# Tuning a minibinder against a Digenea ADF-H domain

The target was an ADF-H domain-containing protein from Digenea.

Target sequence: MSKPEVAAVSSEASETLQKFKFRKSKTHDVLILKIDRKSLLIEQENFVEDIPLDNLVDELPSHEPRYVLVIYRYEKELGRVVYPYCMVFSTPEGCPPMLKMLYTASLPSVVEKSGVGKVFELRDVEDFSEAWLREQLENER

Starting binder sequence: PEVLEMTKAEARDLFELVLNRYVRQHPEFEGLRPFFRRIFEGNINDPEFLRWFIRENAEDHGATVDEMRDFLRSR

The two are predicted to dock like this:
């Protein structure tokens, strides 16, 4: 009986994820991962430091899924600043079901390697905004 | 718990149809058919996976799950 097969996170992407998770930046940072079609490994596609989060939609394809790791600079009441670390799993309607299957089956590997505690699904890239992300983070409690 | 509207056999038939369509549209994946099959079969016993797979593929064809099932049975 063979084990289920999933796309593995490459050694390079695993190293990048650890560096991303433990960054000491004071900004919104985004790391975008994709499954490379030739190797079927999960690789870094893009890293954007100090991103205006409303611009993230311009970095996401409408016909392919993506794993989006976010460090969000969140100013809470009373002047506190925290940096939630989460994933936005982009699975837009335009994606072929086979790609959705591949990314969905591989999601646990990315969660494990990234160490995120929360994953928010984005089903339409145009729905993403800083306000949307803040709502997701606040609704988890 | 939600009851699946398609059997595993019907889900396999749907998977093969979708795989053939996808590889036809993306010839670079021709050599990876066994890989896609292994992912599907490795997850076929997960009811959430099957519900997702069936629903997504019905929607991709502009159909309800019942319509997709009828199509598969008429082939």
């Amino acid at each position: 009986m063979s084990k289920p097969e999933v796309a593995a996170v490459s050694s390079e992407a695993s190293e990048t994820l650890q560096k991303f998770k433990f960054r000491k930046s004071k900004t919104h940072d985004v790391l975008i991962l994709k499954i490379d079609r030739k190797s079927l490994l999960i690789e870094q596609e893009n890293f954007v430091e100090d991103i205006p989060l409303d611009n993230l939609v311009d970095e996401l394809p409408s016909h392919e899924p993506r794993y989006v790791l976010v460090i969000y600079r969140y100013e809470k009441e009373l002047g506190r600043v925290v940096y939630p670390y989460c994933m936005v799993f982009s699975t837009p309607e335009g994606c072929p079901p086979m790609l959705k299957m591949l990314y969905t089956a591989s999601l646990p590997s990315v969660v494990e390697k990234s160490g995120v505690g929360k994953v928010f699904e984005l089903r339409d890239v145009e729905d993403f905004s800083e306000a949307w992300l803040r709502e997701q983070l606040e609704n988890e409690r | 718990p939600e009851v699946l509207e398609m059997t595993k056999a019907e889900a396999r038939d749907l998977f093969e149809l979708v795989l053939n369509r996808y590889v036809r549209q993306h010839p670079e994946f021709e050599g990876l058919r066994p890989f896609f099959r292994r992912i599907f079969e490795g997850n076929i016993n997960d009811p959430e996976f099957l519900r997702w797979f069936i629903r997504e593929n019905a929607e991709d064809h502009g159909a309800t799950v019942d319509e997709m099932r009828d199509f598969l049975r008429s082939r």

All structures and binding effects described here were computed rather than measured.

## Helices 2 and 3 of the binder

The first candidate was N43→I, at a helix 2 asparagine with no steady hold on the target. The binder's predicted grip loosened, and the starting design remained the running best. The complex could not be modelled reliably, so no contacts explained the loss.

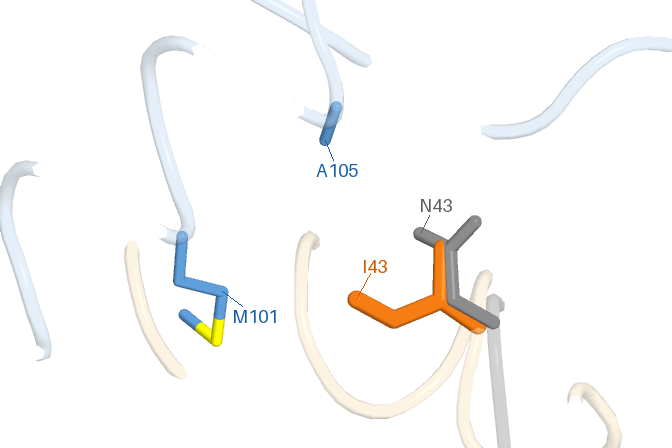
N43→I near target M101 and A105, with the old side chain in gray, the new one in orange and target residues in blue. Throughout, dashed lines are the polar contacts of just the one model drawn; the discussion ignores those that don't recur across predictions.

Next came R38→K/E59→R. Binder R38 formed a salt bridge with target E5, while E59 on helix 3 had no regular partner. This candidate was predicted to outbind the running best and took its place. K38 kept the bridge, and R59 formed another with target E93, despite lying near the target's positive K100. That new pairing may have helped, though neither replacement was tested alone.

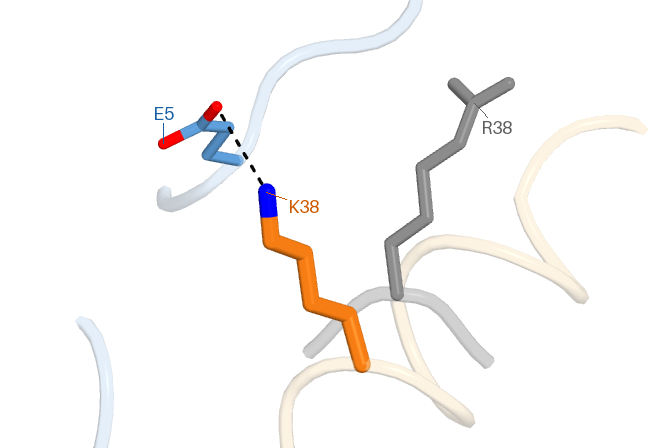
R38→K beside target E5.

D60→M replaced a helix 3 aspartate that rested against target P97. Modelled binding was reduced. The methionine found no lasting contact, and binder E56 now lay near the like-charged target E93. Either change could have contributed.

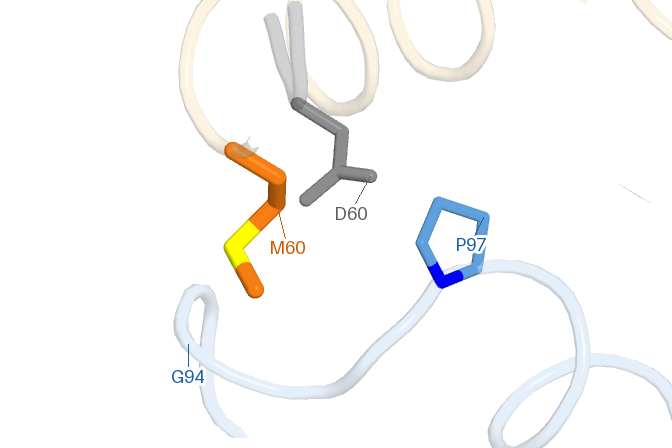
D60→M with target G94 and P97.

On helix 2, F36 lay against target M98 and M101. When F36→E was applied, predicted binding went down sharply. No dependable bound structure emerged, but a charged carboxylate was probably a poor substitute for a ring between nonpolar methionines.

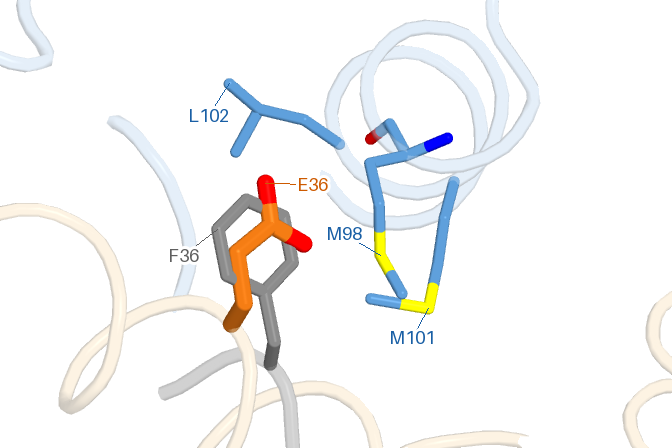
F36→E with target M98, M101 and L102.

N57→L changed another helix 3 neighbor of target P97. In a word, the prediction was worse. Leucine still touched the proline, but binder E56 lost its own contact there and leaned against target K100. A similarly sized but nonpolar side chain may have unsettled the local fit.

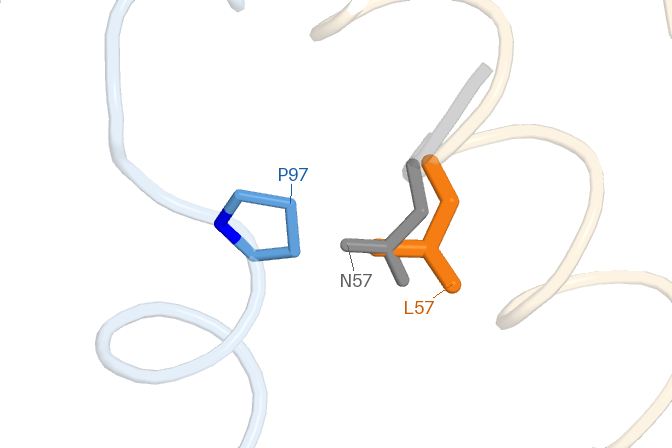
N57→L beside target P97.

## Around the target's N-terminus and K100

The binder was next altered by V18→Y/F35→Y. V18 on helix 1 touched target M98, and F35 on helix 2 spanned target P4, E5, V6 and L102. The computed grip weakened. Y18 only grazed M98 and Y35 kept just V6, although binder K38 picked up target P4. The larger, more polar tyrosines may have fitted poorly at either site.

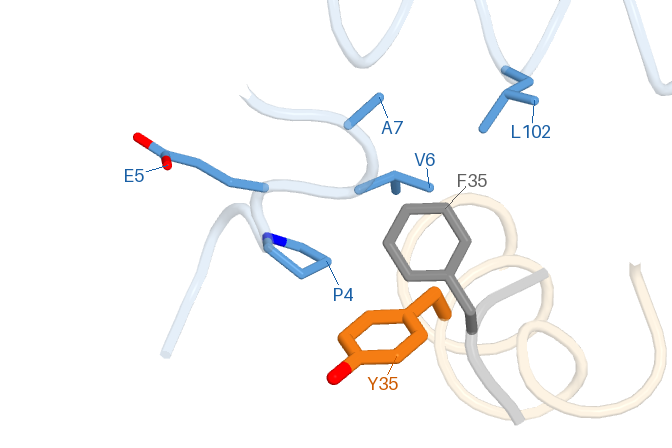
F35→Y with target P4, E5, V6 and L102.

E28→W/W52→F changed a helix 2 glutamate that paired with target R37 and a helix 3 tryptophan that covered target K100 and M101. The candidate was predicted to fall far short of the running best. Its position on the target was uncertain, leaving open whether the lost charge, the added bulk at 28 or the smaller ring at 52 mattered most.

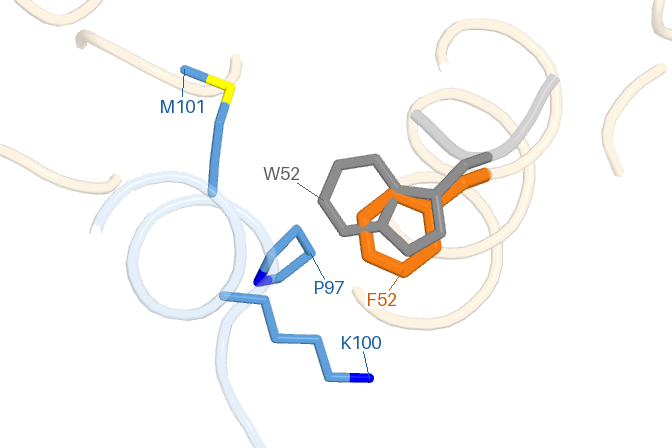
W52→F with target P97, K100 and M101.

F35→V, on its own, replaced the ring that spanned target P4, E5, V6 and L102. Predicted binding improved, making this the running best. Valine retained only target V6, which binder I39 now reached as well. A compact side chain may have let helix 2 settle more comfortably, even though it touched less of the target itself.

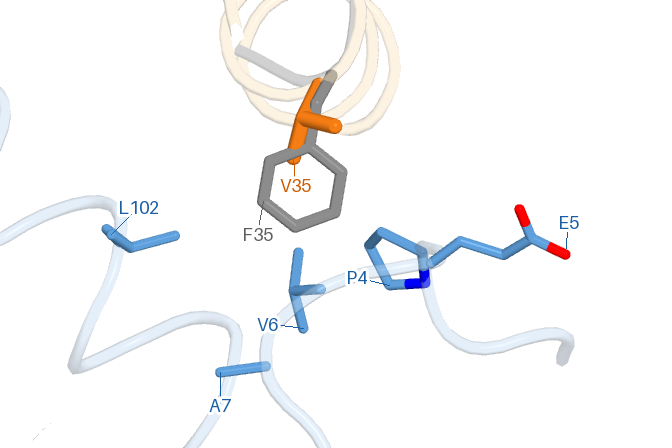
F35→V with target P4, E5, V6 and L102.

On helix 3, E56 touched target P97 and formed a salt bridge with target K100. With E56→F, expected binding dropped steeply. The ring still met P97 but could not pair with the lysine. Binder E28, F36 and D60 also lost their packing against target R37, L102 and P97, respectively, suggesting a disturbance well beyond the missing bridge.

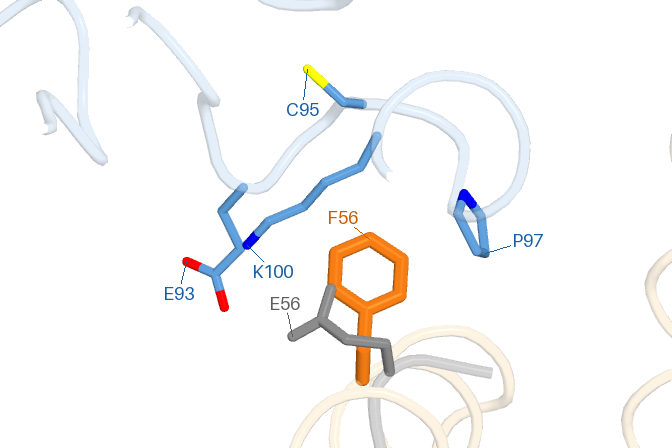
E56→F with target E93, C95, P97 and K100.

## The target's P96 and R37 loops

Y22→F/K38→R removed a hydroxyl from a helix 1 ring lying on target P96 and M98, and restored arginine where K38 now only brushed target E5. The computed verdict was better, and both replacements were carried forward. F22 kept the same neighbors and R38 remained marginal, so the contacts did not explain the gain or show which replacement supplied it.

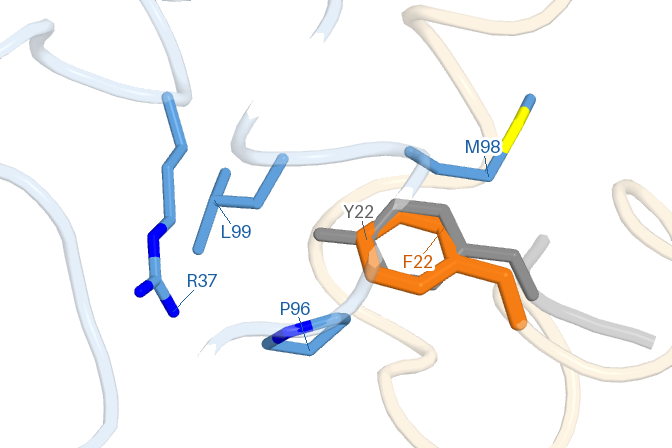
Y22→F with target R37, P96, M98 and L99.

F22→I then exchanged that ring, still against target P96 and M98, for a branched aliphatic chain. The modelled grip loosened. Isoleucine held M98 but lost P96, perhaps because it lacked the reach and flat face that phenylalanine and tyrosine could offer a proline.

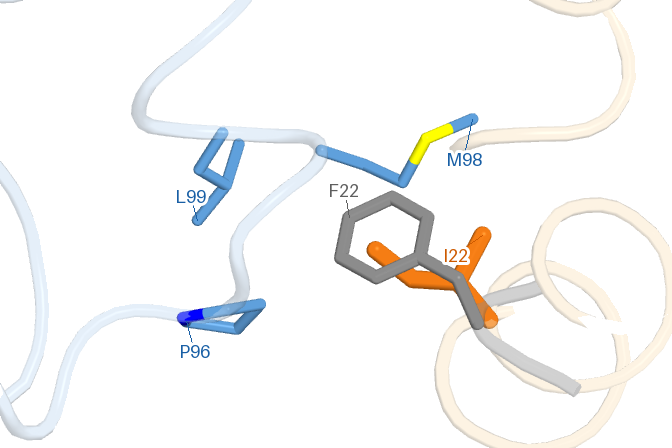
F22→I with target P96, M98 and L99.

F29→N/V35→M altered helix 2, where F29 touched target R37 and L99, and V35 now sat against target L40. With this pair in place, the binder was predicted to underperform the running best. N29 scarcely reached R37, while M35 spread over target V6, L40 and L102. Binder L32 gained target R37, and binder F53 lost target M98. Either a small polar residue at 29 or renewed bulk at 35 could have been responsible.

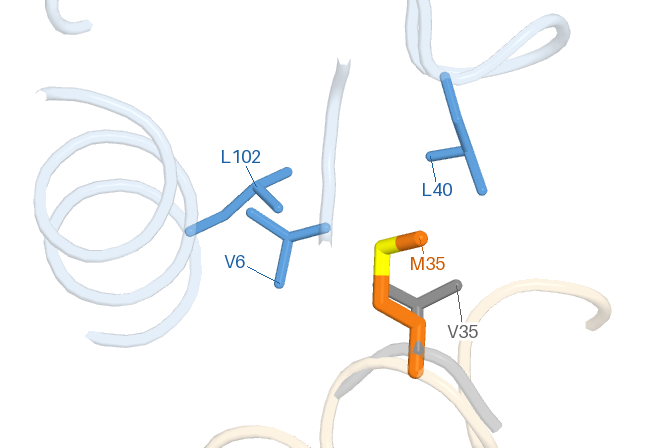
V35→M with target V6, L40 and L102.

F29→L replaced only the ring that met target R37 and L99. Computed binding was about unchanged, and the running best kept phenylalanine. Leucine gave up L99 but stayed against R37, suggesting that a nonpolar side chain alongside the arginine was enough to hold level.

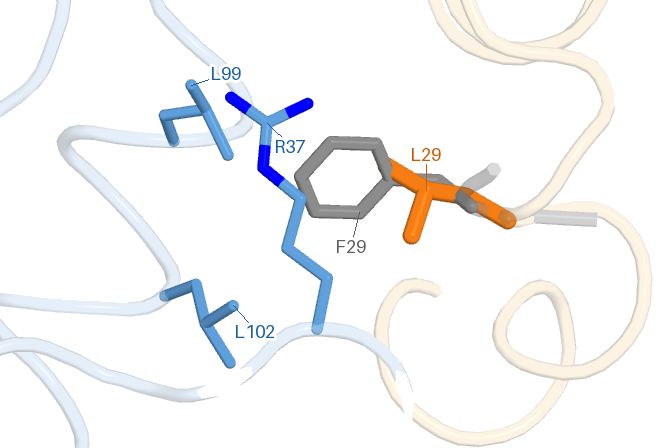
F29→L with target R37, L99 and L102.

## Along the target helix from P97

E56→Y revisited the binder glutamate that touched target P97 and paired with target K100. Predicted binding went down. Tyrosine kept P97 and hydrogen-bonded to the backbone of target E93 and C95, but the salt bridge vanished and binder D60 lost P97. The hydrogen bonds may have softened the loss relative to phenylalanine without making up for the charge pair.

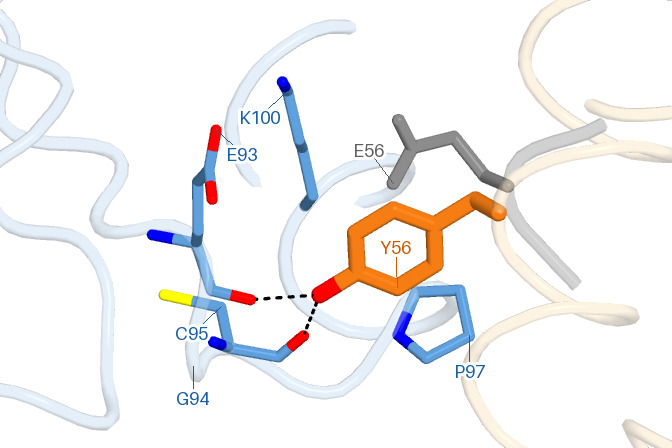
E56→Y with target E93, C95, P97 and K100.

In F36→H/N57→F, the outgoing phenylalanine contacted target M98, M101 and L102, and the asparagine contacted target P97. Put briefly, the prediction was much worse. H36 kept the methionines but lost L102, F57 hardly met P97, and binder V35 parted from target L40. A polar ring on a nonpolar patch and excess bulk beside the proline were both plausible causes.

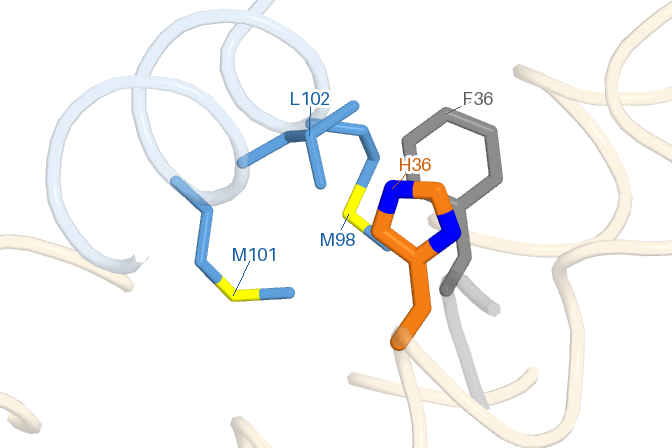
F36→H with target M98, M101 and L102.

Helix 1 was altered by F15→Y/F22→I. Both original rings touched target M98, and F22 also met target P96. The predicted grip weakened greatly. The new residues kept those partners, so the contacts offered little explanation. Since F22→I alone had cost less, the hydroxyl at 15 probably added a penalty, at least in this combination.

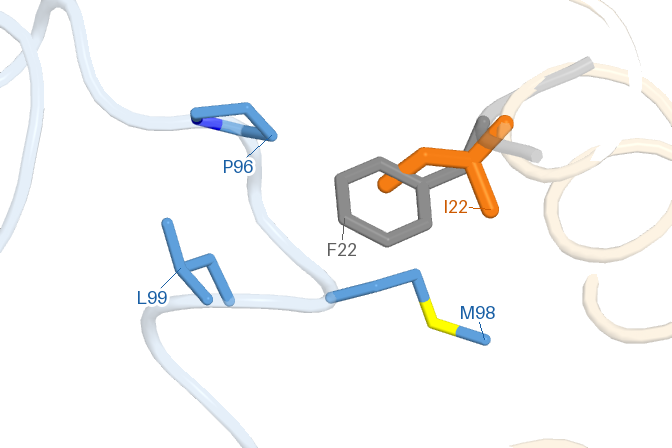
F22→I, from the paired replacement, with target P96, M98 and L99.

## The binder's surface and the flanks of the site

K8→R swapped one positive residue for another at a helix 1 position with no steady target contact. The candidate roughly matched the running best in predicted binding and was not kept. Arginine found no partner either, which likely explained the indifference.

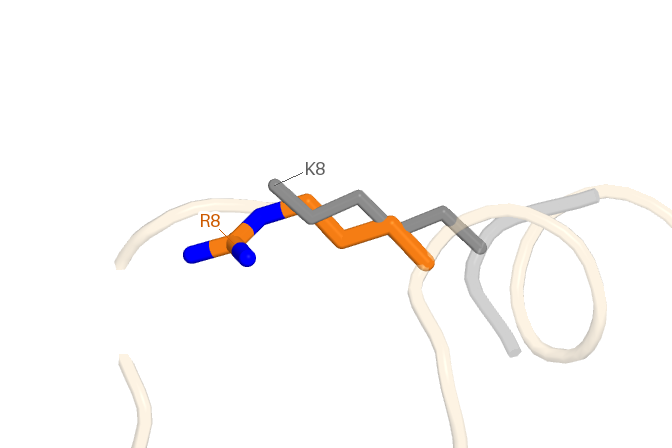
K8→R, with no target residue close enough to draw.

V18→F/N57→W enlarged the binder residues touching target M98 and P97, respectively. Modelled binding was reduced. F18 still met M98, but W57 only skimmed P97, and binder F53 lost its contact with M98. One or both rings may have been too large for the available space.

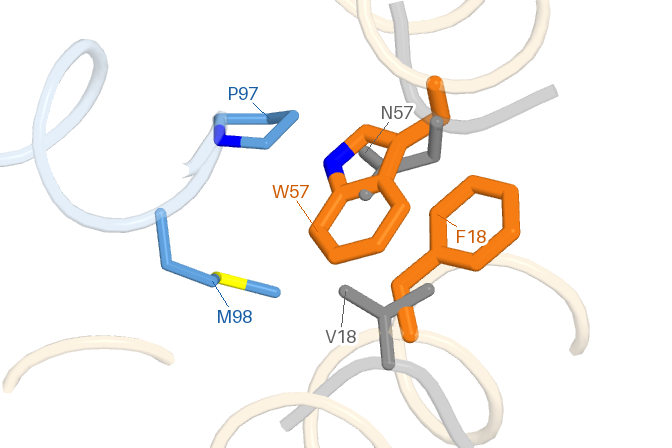
V18→F/N57→W with target P97 and M98.

F29→Y added a hydroxyl to the helix 2 ring against target R37 and L99. Predicted binding went up, and this became the running best. Tyrosine kept both partners, while binder L32 gained contact with R37 and binder E28 lost its salt bridge to it. A ring with a polar tip may have suited the arginine's surroundings, though the contacts did not settle why.

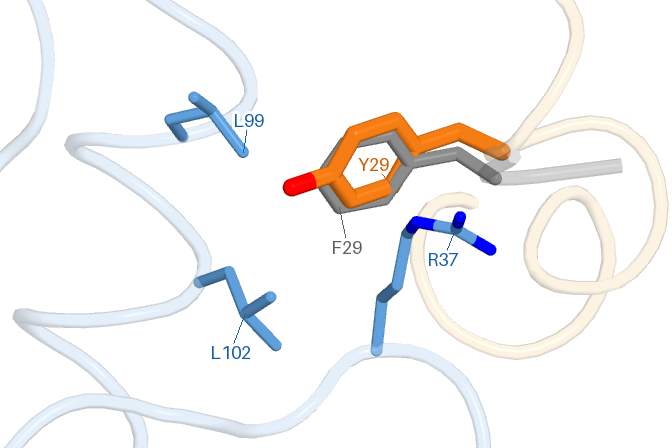
F29→Y with target R37, L99 and L102.

## The interface as a whole

The best design overall carried Y22→F/F29→Y/F35→V/E59→R, with position 38 back at its original arginine. It had a confidently modelled interface and was predicted to bind far better than the start.

Final binder sequence: PEVLEMTKAEARDLFELVLNRFVRQHPEYEGLRPVFRRIFEGNINDPEFLRWFIRENARDHGATVDEMRDFLRSR

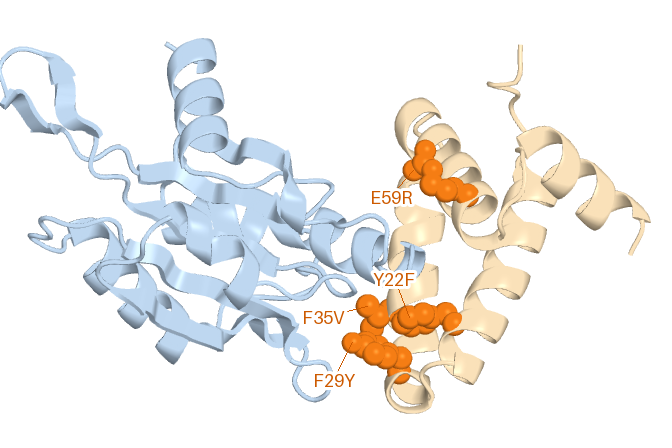
The whole final complex, with the target in pale blue, the binder in pale orange and side chains that differ from the start as orange spheres.

The predictions favored a nonpolar cradle around the target helix bearing M98, M101 and L102. Binder F15, V18, L19 and F22 gathered around M98, while binder F36, I39, F49, W52 and F53 surrounded M101. Phenylalanine was the favored choice at 36, and an aromatic ring beat isoleucine at 22. Toward the edge, tyrosine did best at 29 beside target R37, with leucine tolerated, and compact valine was preferred at 35.

On binder helix 3, the predictions favored a polar rim: E56 paired with target K100, N57 and D60 against target P97, and, less certainly, R59 paired with target E93. They argued against a negative charge at 36, aromatic rings at 56, nonpolar replacements at 57 or 60, and isoleucine at 43. Larger rings at 18, tyrosine at 15, tryptophan at 28, asparagine at 29, histidine at 36 and a smaller ring at 52 also looked best avoided, though that evidence came only from paired replacements.